The target was thiamine-phosphate synthase from Bacillales: MIKQNNIKQQLEIYLVMGSQNCKHDPVETLKKAIQGGVTFFQFREKGKGSRTGEGKIELGLQLKEVCHQHGVPFIVNDDLGLAIELDADGLHIGQEDGDMKKIKDSLKSHQLFGVSTHNVKEALEAHRIGVDYIGVGPMFNTATKDDIEEVRGPVVIKEIREQLPDIPLVGIGGIKHDNASQVIEAGADGVAVISDIAQADVPMKAAEQILKDVIY

The starting design was a 72-residue minibinder: SEAVRRAAQVAFAEANQRRQELRDILRALKRLRKRLGDRGGRRAVRRAERPVHREHDALHQVQKPLSDIILA

The predicted pose of the binder on its target:
Amino acid sequence: MIKQNNIKQQLEIYLVMGSQNCKHDPVETLKKAIQGGVTFFQFREKGKGSRTGEGKIELGLQLKEVCHQHGVPFIVNDDLGLAIELDADGLHIGQEDGDMKKIKDSLKSHQLFGVSTHNVKEALEAHRIGVDYIGVGPMFNTATKDDIEEVRGPVVIKEIREQLPDIPLVGIGGIKHDNASQVIEAGADGVAVISDIAQADVPMKAAEQILKDVIY
Amino acid sequence: SEAVRRAAQVAFAEANQRRQELRDILRALKRLRKRLGDRGGRRAVRRAERPVHREHDALHQVQKPLSDIILA
Repeated sequence: MIKQNNIKQQLEIYLVMGSQNCKHDPVETLKKAIQGGVTFFQFREKGKGSRTGEGKIELGLQLKEVCHQHGVPFIVNDDLGLAIELDADGLHIGQEDGDMKKIKDSLKSHQLFGVSTHNVKEALEAHRIGVDYIGVGPMFNTATKDDIEEVRGPVVIKEIREQLPDIPLVGIGGIKHDNASQVIEAGADGVAVISDIAQADVPMKAAEQILKDVIY
Repeated sequence: SEAVRRAAQVAFAEANQRRQELRDILRALKRLRKRLGDRGGRRAVRRAERPVHREHDALHQVQKPLSDIILA
């Protein structure tokens, strides 16, 4: 499959979730989120309360179907085997999820490969490997009680853009409807959100608010 | 029916493409607005942005019932 420049457009509103993140039914949550403006989806089913085994696979197939019905790419978090088993549109990994080059080489030509990065060095490495897009975070930190690390936020995106003006890039971490525009202004192609949509009383409206902030 | 669902998917995708074109226009206008030093120039550009925003929003509203058809 030919990878197209439209991935930047598709990254605009990137929902990351699994059933453990949802206030309501995860399939209905995704349907409403897409109706509200979500353009890209990552299935991240892990941790306390997550489904496992056949239950995880069944949920993944249901979410993939909703995504495909609307032309939304379906990405699997971390697990190469699961991405292969579900025939996902791609895989997204973090810095600690294994050998980036080997994982990329294991993907089919039509599968997207995304990597989380935290600084220019990691972004340059991901670029040299040939990833399709990067995540950059944290943008805004909501864990201020115990967090002594400096949140550099959107400035990291600006630094990355100085070296990599064209890499498809999504910001993540603490993004809400009232700060998403700052992430776009720094040079991101889109914003990634988890709880602001997945935990919302009305996921469609939460997605709509993010959309408005991204386009203004 | 499958034929109706498929037609709704095509229309949904076309609305997506038009909305993306409108966002490109909005980004260009925003870049212009940031380069203007005077308040009057910036206000004029914001006025030009309004009809583009309205068309973008209208297409989004069209996509909602199309999604209902796709999901039925």

Two binder helices lay across a largely helical site. The first ran from target Q69 and H70, past Q9 and E12, to E185 and Y216. The second returned along target I215, L211 and E208 to Q35, K31 and H70. All structures and effects on binding were computed from a model's assessment of the interface, and none was measured.

## E to N at position 21

Binder E21, in the first helix, had no steady target contact. With the swap to N, predicted binding went up, and this variant became the working design. Binder N21, Q17 and D24 all gained hydrogen bonds to target Q9, and R27 gained one to the target's D189 backbone, while binder H53 left Y216. Removing a negative charge beside D24 may have helped this stretch settle.

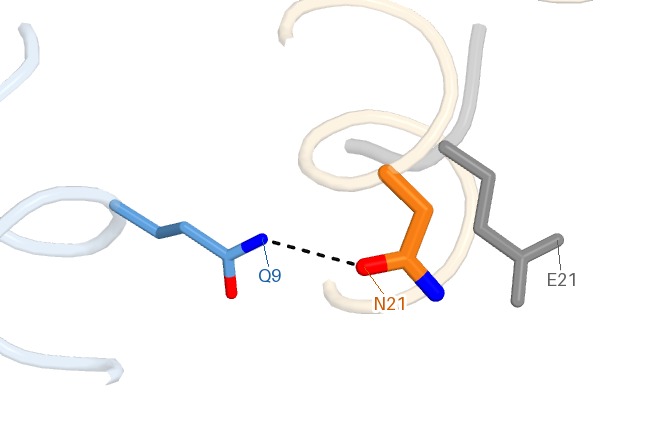
E to N at position 21 beside target Q9, with the old side chain gray, the new one orange and target residues blue. Here and below, any dashes link polar atoms that lie close in one sampled model; the description keeps to bonds found in a majority of the models.

## K to F at position 30

Binder K30 rested against target Y216. The predicted effect of F was neither stronger nor weaker binding, so K stayed. The ring lay against target E185 and Y216, apparently an even trade for lysine.

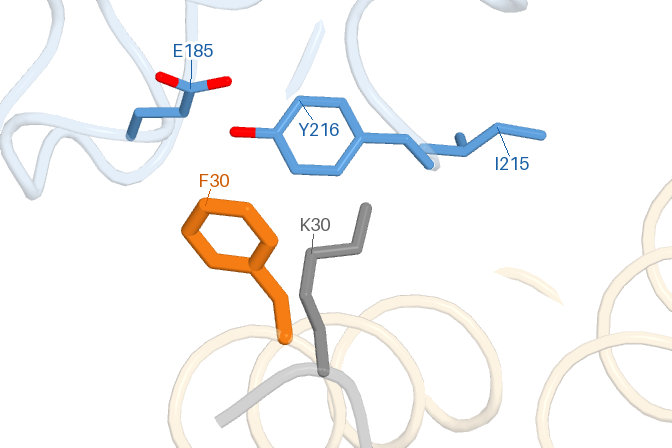
K to F at position 30, with target E185, I215 and Y216.

## N to Q at position 16

Binder N16, in the first helix, only grazed target T39. Carrying Q, the binder was predicted to bind more readily, and the swap joined the working design. Q16 offered the same amide on a longer side chain but still only brushed T39, so the contacts did not explain the gain.

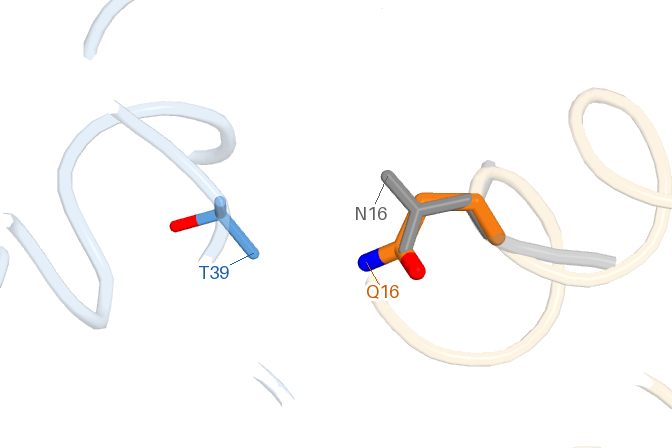
N to Q at position 16, with target T39.

## R to V at position 27

Binder R27 leaned on target I184 and hydrogen-bonded to the backbone of D189. With V, predicted binding stayed put, and R was retained. The short valine made no steady contact, and binder K30 lost its salt bridge to target E185. A new hydrogen bond from binder H53 to the target's Y216 backbone may have compensated.

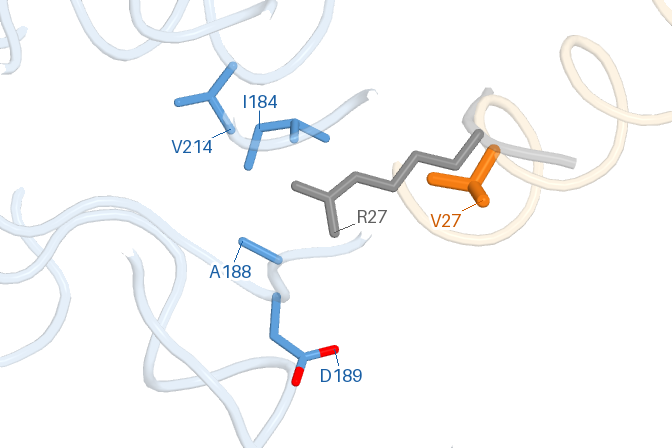
R to V at position 27, with target I184, A188, D189 and V214.

## R to I at position 19

Binder R19 made glancing contact with target L211. The computed effect of I was weaker binding, and the swap was dropped. I19 had no steady partner. Binder H60 lost its hydrogen bond to the target's Q35 backbone, while R27 gained a salt bridge to target E12. Arginine's reach or charge may have mattered, but these shifts gave no clear cause.

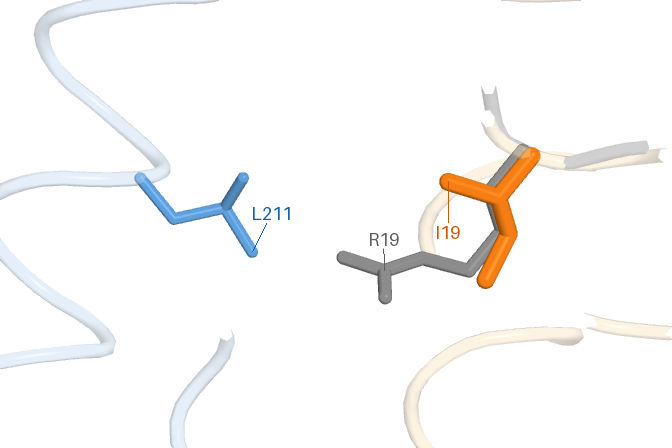
R to I at position 19, with target L211.

## I to N at position 70

Binder I70, near the end of the second helix, sat against target Q69 and H70. With N, the binder was predicted to bind far less readily, so I stayed. The complex could not be modelled reliably, leaving no new contacts to interpret. A small polar amide was probably a poor substitute for isoleucine's nonpolar surface.

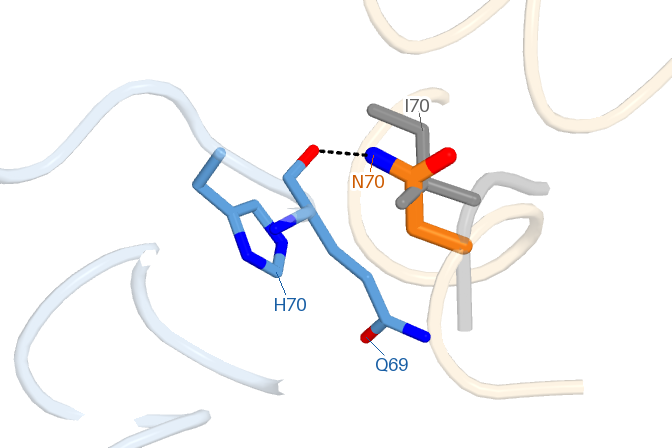
I to N at position 70, with target Q69 and H70.

## D to R at position 24

Binder D24 hydrogen-bonded to target Q9. On swapping to R, predicted binding fell sharply, and D was kept. R24 still bonded to Q9 and also lay against it, but binder N21 lost its bond there and K30 came off target Y216. Reversing the charge beside binder R23 and R27 may have unsettled this part of the helix.

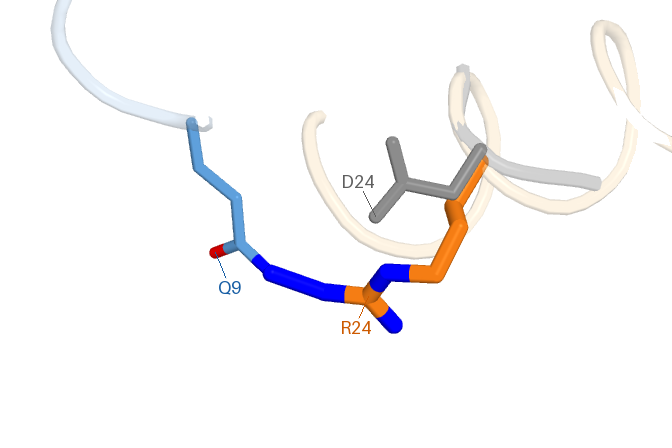
D to R at position 24, with target Q9.

## Q to R at position 9

The binder's own Q9 hydrogen-bonded to the backbone of target Q69. The swap to R left expected binding about the same and was not adopted. R9 rested on Q69 instead, and binder H53 gained contact with target I215, suggesting that the original bond was replaceable.

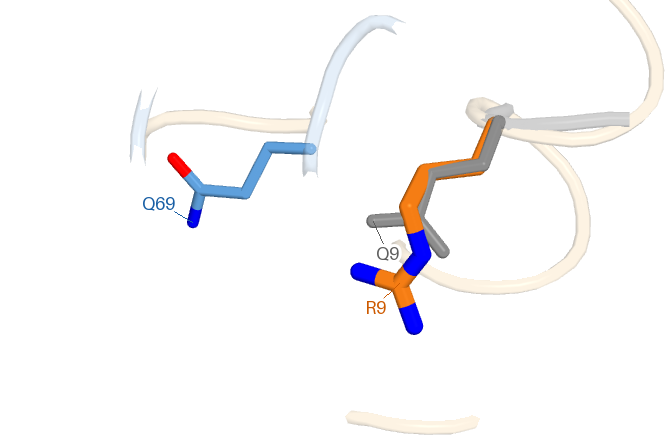
Q to R at binder position 9, with target Q69.

## K to N at position 34

Binder K34, late in the first helix, formed a salt bridge with target E185. With N, the binder was predicted to bind as before, and K remained. N34 had no steady contact, while binder K30 and H53 settled against target E185 and I215, respectively. Either these offset the lost bridge or it had contributed little.

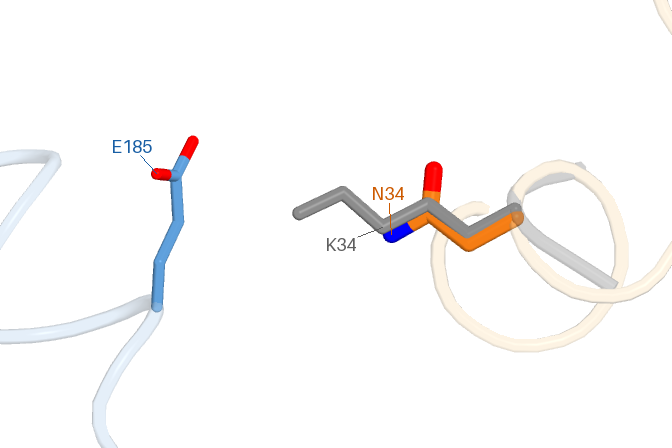
K to N at position 34, with target E185.

## D to Q at position 24

This variant replaced binder D24, a hydrogen-bond partner of target Q9, with neutral Q. Predicted binding went down, and D again stayed. Q24 only skimmed Q9, and as with arginine, binder N21 lost its bond to Q9 and K30 its contact with target Y216. Together, the two swaps suggested that a short, acidic side chain suited this position.

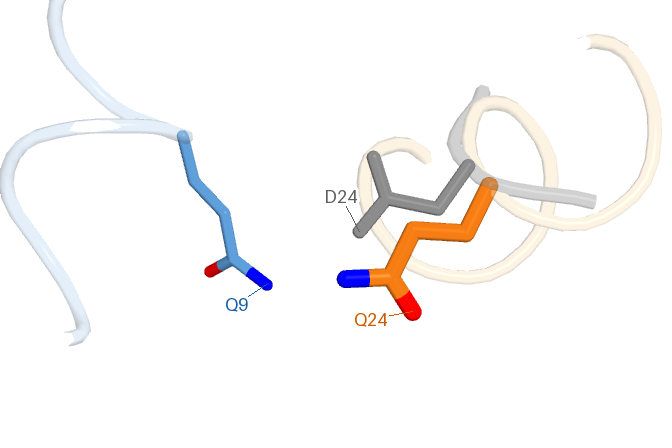
D to Q at position 24, with target Q9.

## I to H at position 70

Binder I70, which lay against target Q69 and H70, was swapped for H. The modelled effect was much weaker binding, and the variant was set aside. The new histidine found no steady target contact. Since both a polar ring and an amide fared badly, this patch probably favored an aliphatic side chain.

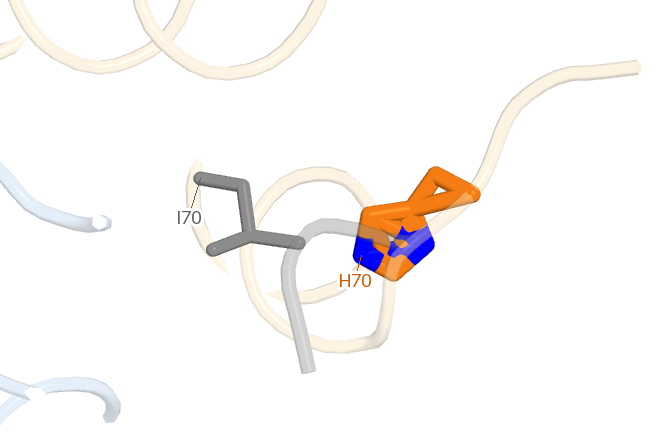
I to H at position 70, with the old binder laid onto the new pose and no target residue close enough to draw.

## K to E at position 64

Binder K64, in the second helix, formed a salt bridge with target E208. Bearing E, the binder was predicted to bind less readily, so K was kept. E64 touched target M204 but placed its negative charge near E208, making repulsion the likely cause. Elsewhere, binder R19 settled onto target L211, and H60 lost its bond to the target's Q35 backbone.

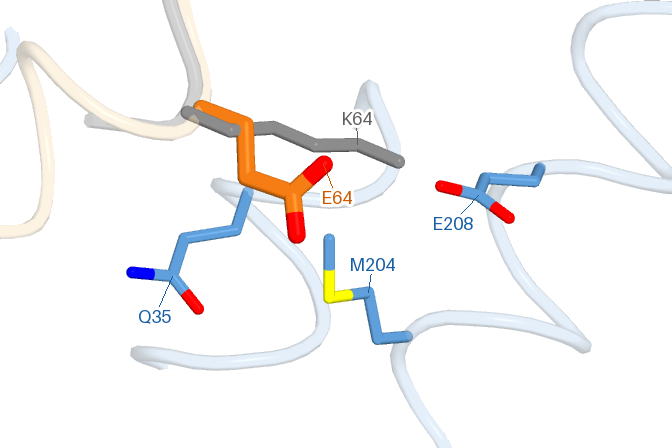
K to E at position 64, with target Q35, M204 and E208.

## N to S at position 21

Binder N21 hydrogen-bonded to target Q9. With S, predicted binding held steady, and the working design kept N. S21 made no lasting contact, and binder Q17 also lost its bond to Q9. The earlier gain at this position therefore probably owed more to removing glutamate than to these hydrogen bonds.

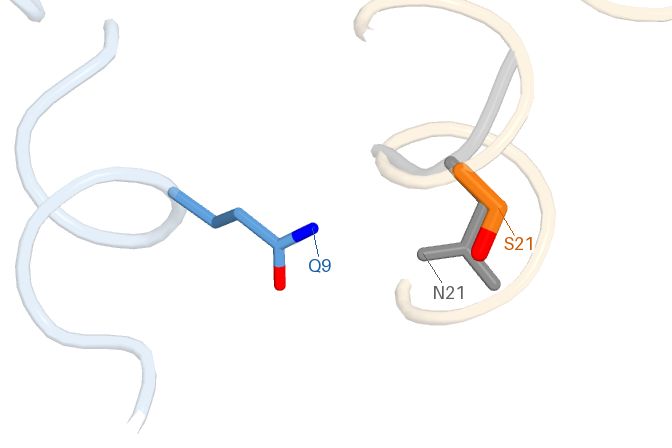
N to S at position 21, with target Q9.

## L to R at position 71

Binder L71 nestled against target K31 and H70. The predicted effect of R was far weaker binding, so L stayed. R71 still touched K31 and formed a salt bridge with target E28, but its charge sat close to the positive K31 and K32. Target Q35 lost a hydrogen bond with binder S67 and gained one with the K64 backbone. Repulsion and the loss of leucine's fit against H70 probably outweighed the new bridge.

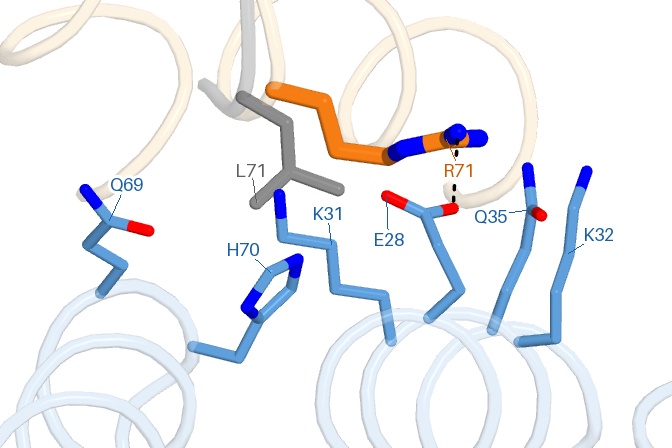
L to R at position 71, with target E28, K31, K32, Q35, Q69 and H70.

## Q to F at position 20

Binder Q20, midway along the first helix, touched target Q9 and hydrogen-bonded to E12. With F, the binder was predicted to bind far more readily, and the swap was carried forward. The ring lay against target Q9, Q10, E12 and T39, and this broad contact probably more than repaid the lost bond. Binder H60 also traded its bond to the target's Q35 backbone for one to E208, and binder K64 gained contact with target M204.

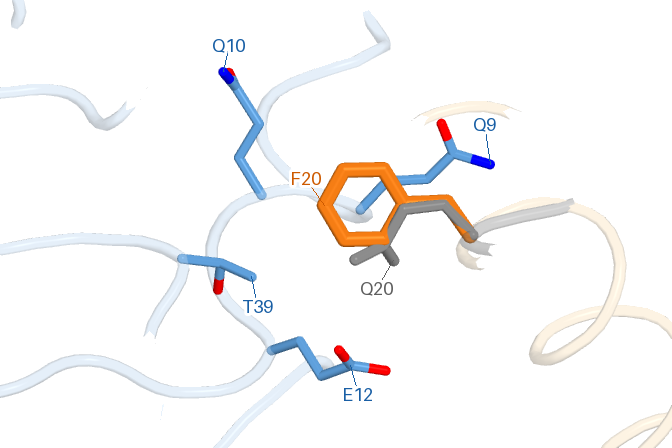
Q to F at position 20, with target Q9, Q10, E12 and T39.

## What the predictions favored

The best design combined E to N at position 21, N to Q at position 16 and Q to F at position 20. It had a confidently modelled interface and far better predicted binding than the start: SEAVRRAAQVAFAEAQQRRFNLRDILRALKRLRKRLGDRGGRRAVRRAERPVHREHDALHQVQKPLSDIILA

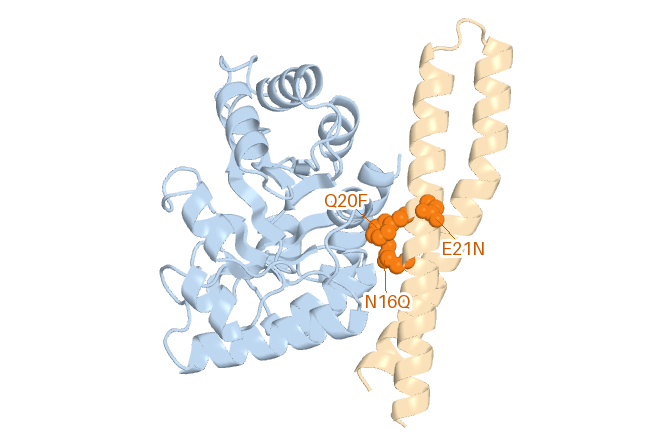
The whole final complex, with the target pale blue, the binder pale orange and side chains that differ from the start as orange spheres.

The predictions favored nonpolar side chains in two places: an aromatic ring at binder position 20, against target Q9, Q10, E12 and T39, and aliphatic I70 and L71 around target H70. They also favored a short acid at position 24 facing target Q9, and a positive charge at 64 facing target E208. Small neutral N or S suited position 21, while Q at 16 and R at 19 were preferred for unclear reasons. Binder positions 9, 27, 30 and 34 each tolerated the one swap tried.

The predictions argued against polar replacements at binder position 70, longer non-acidic residues at 24, isoleucine at 19 and glutamate at 21. They also disfavored bringing like charges together, whether an acid at 64 beside target E208 or an arginine at 71 beside target K31 and K32.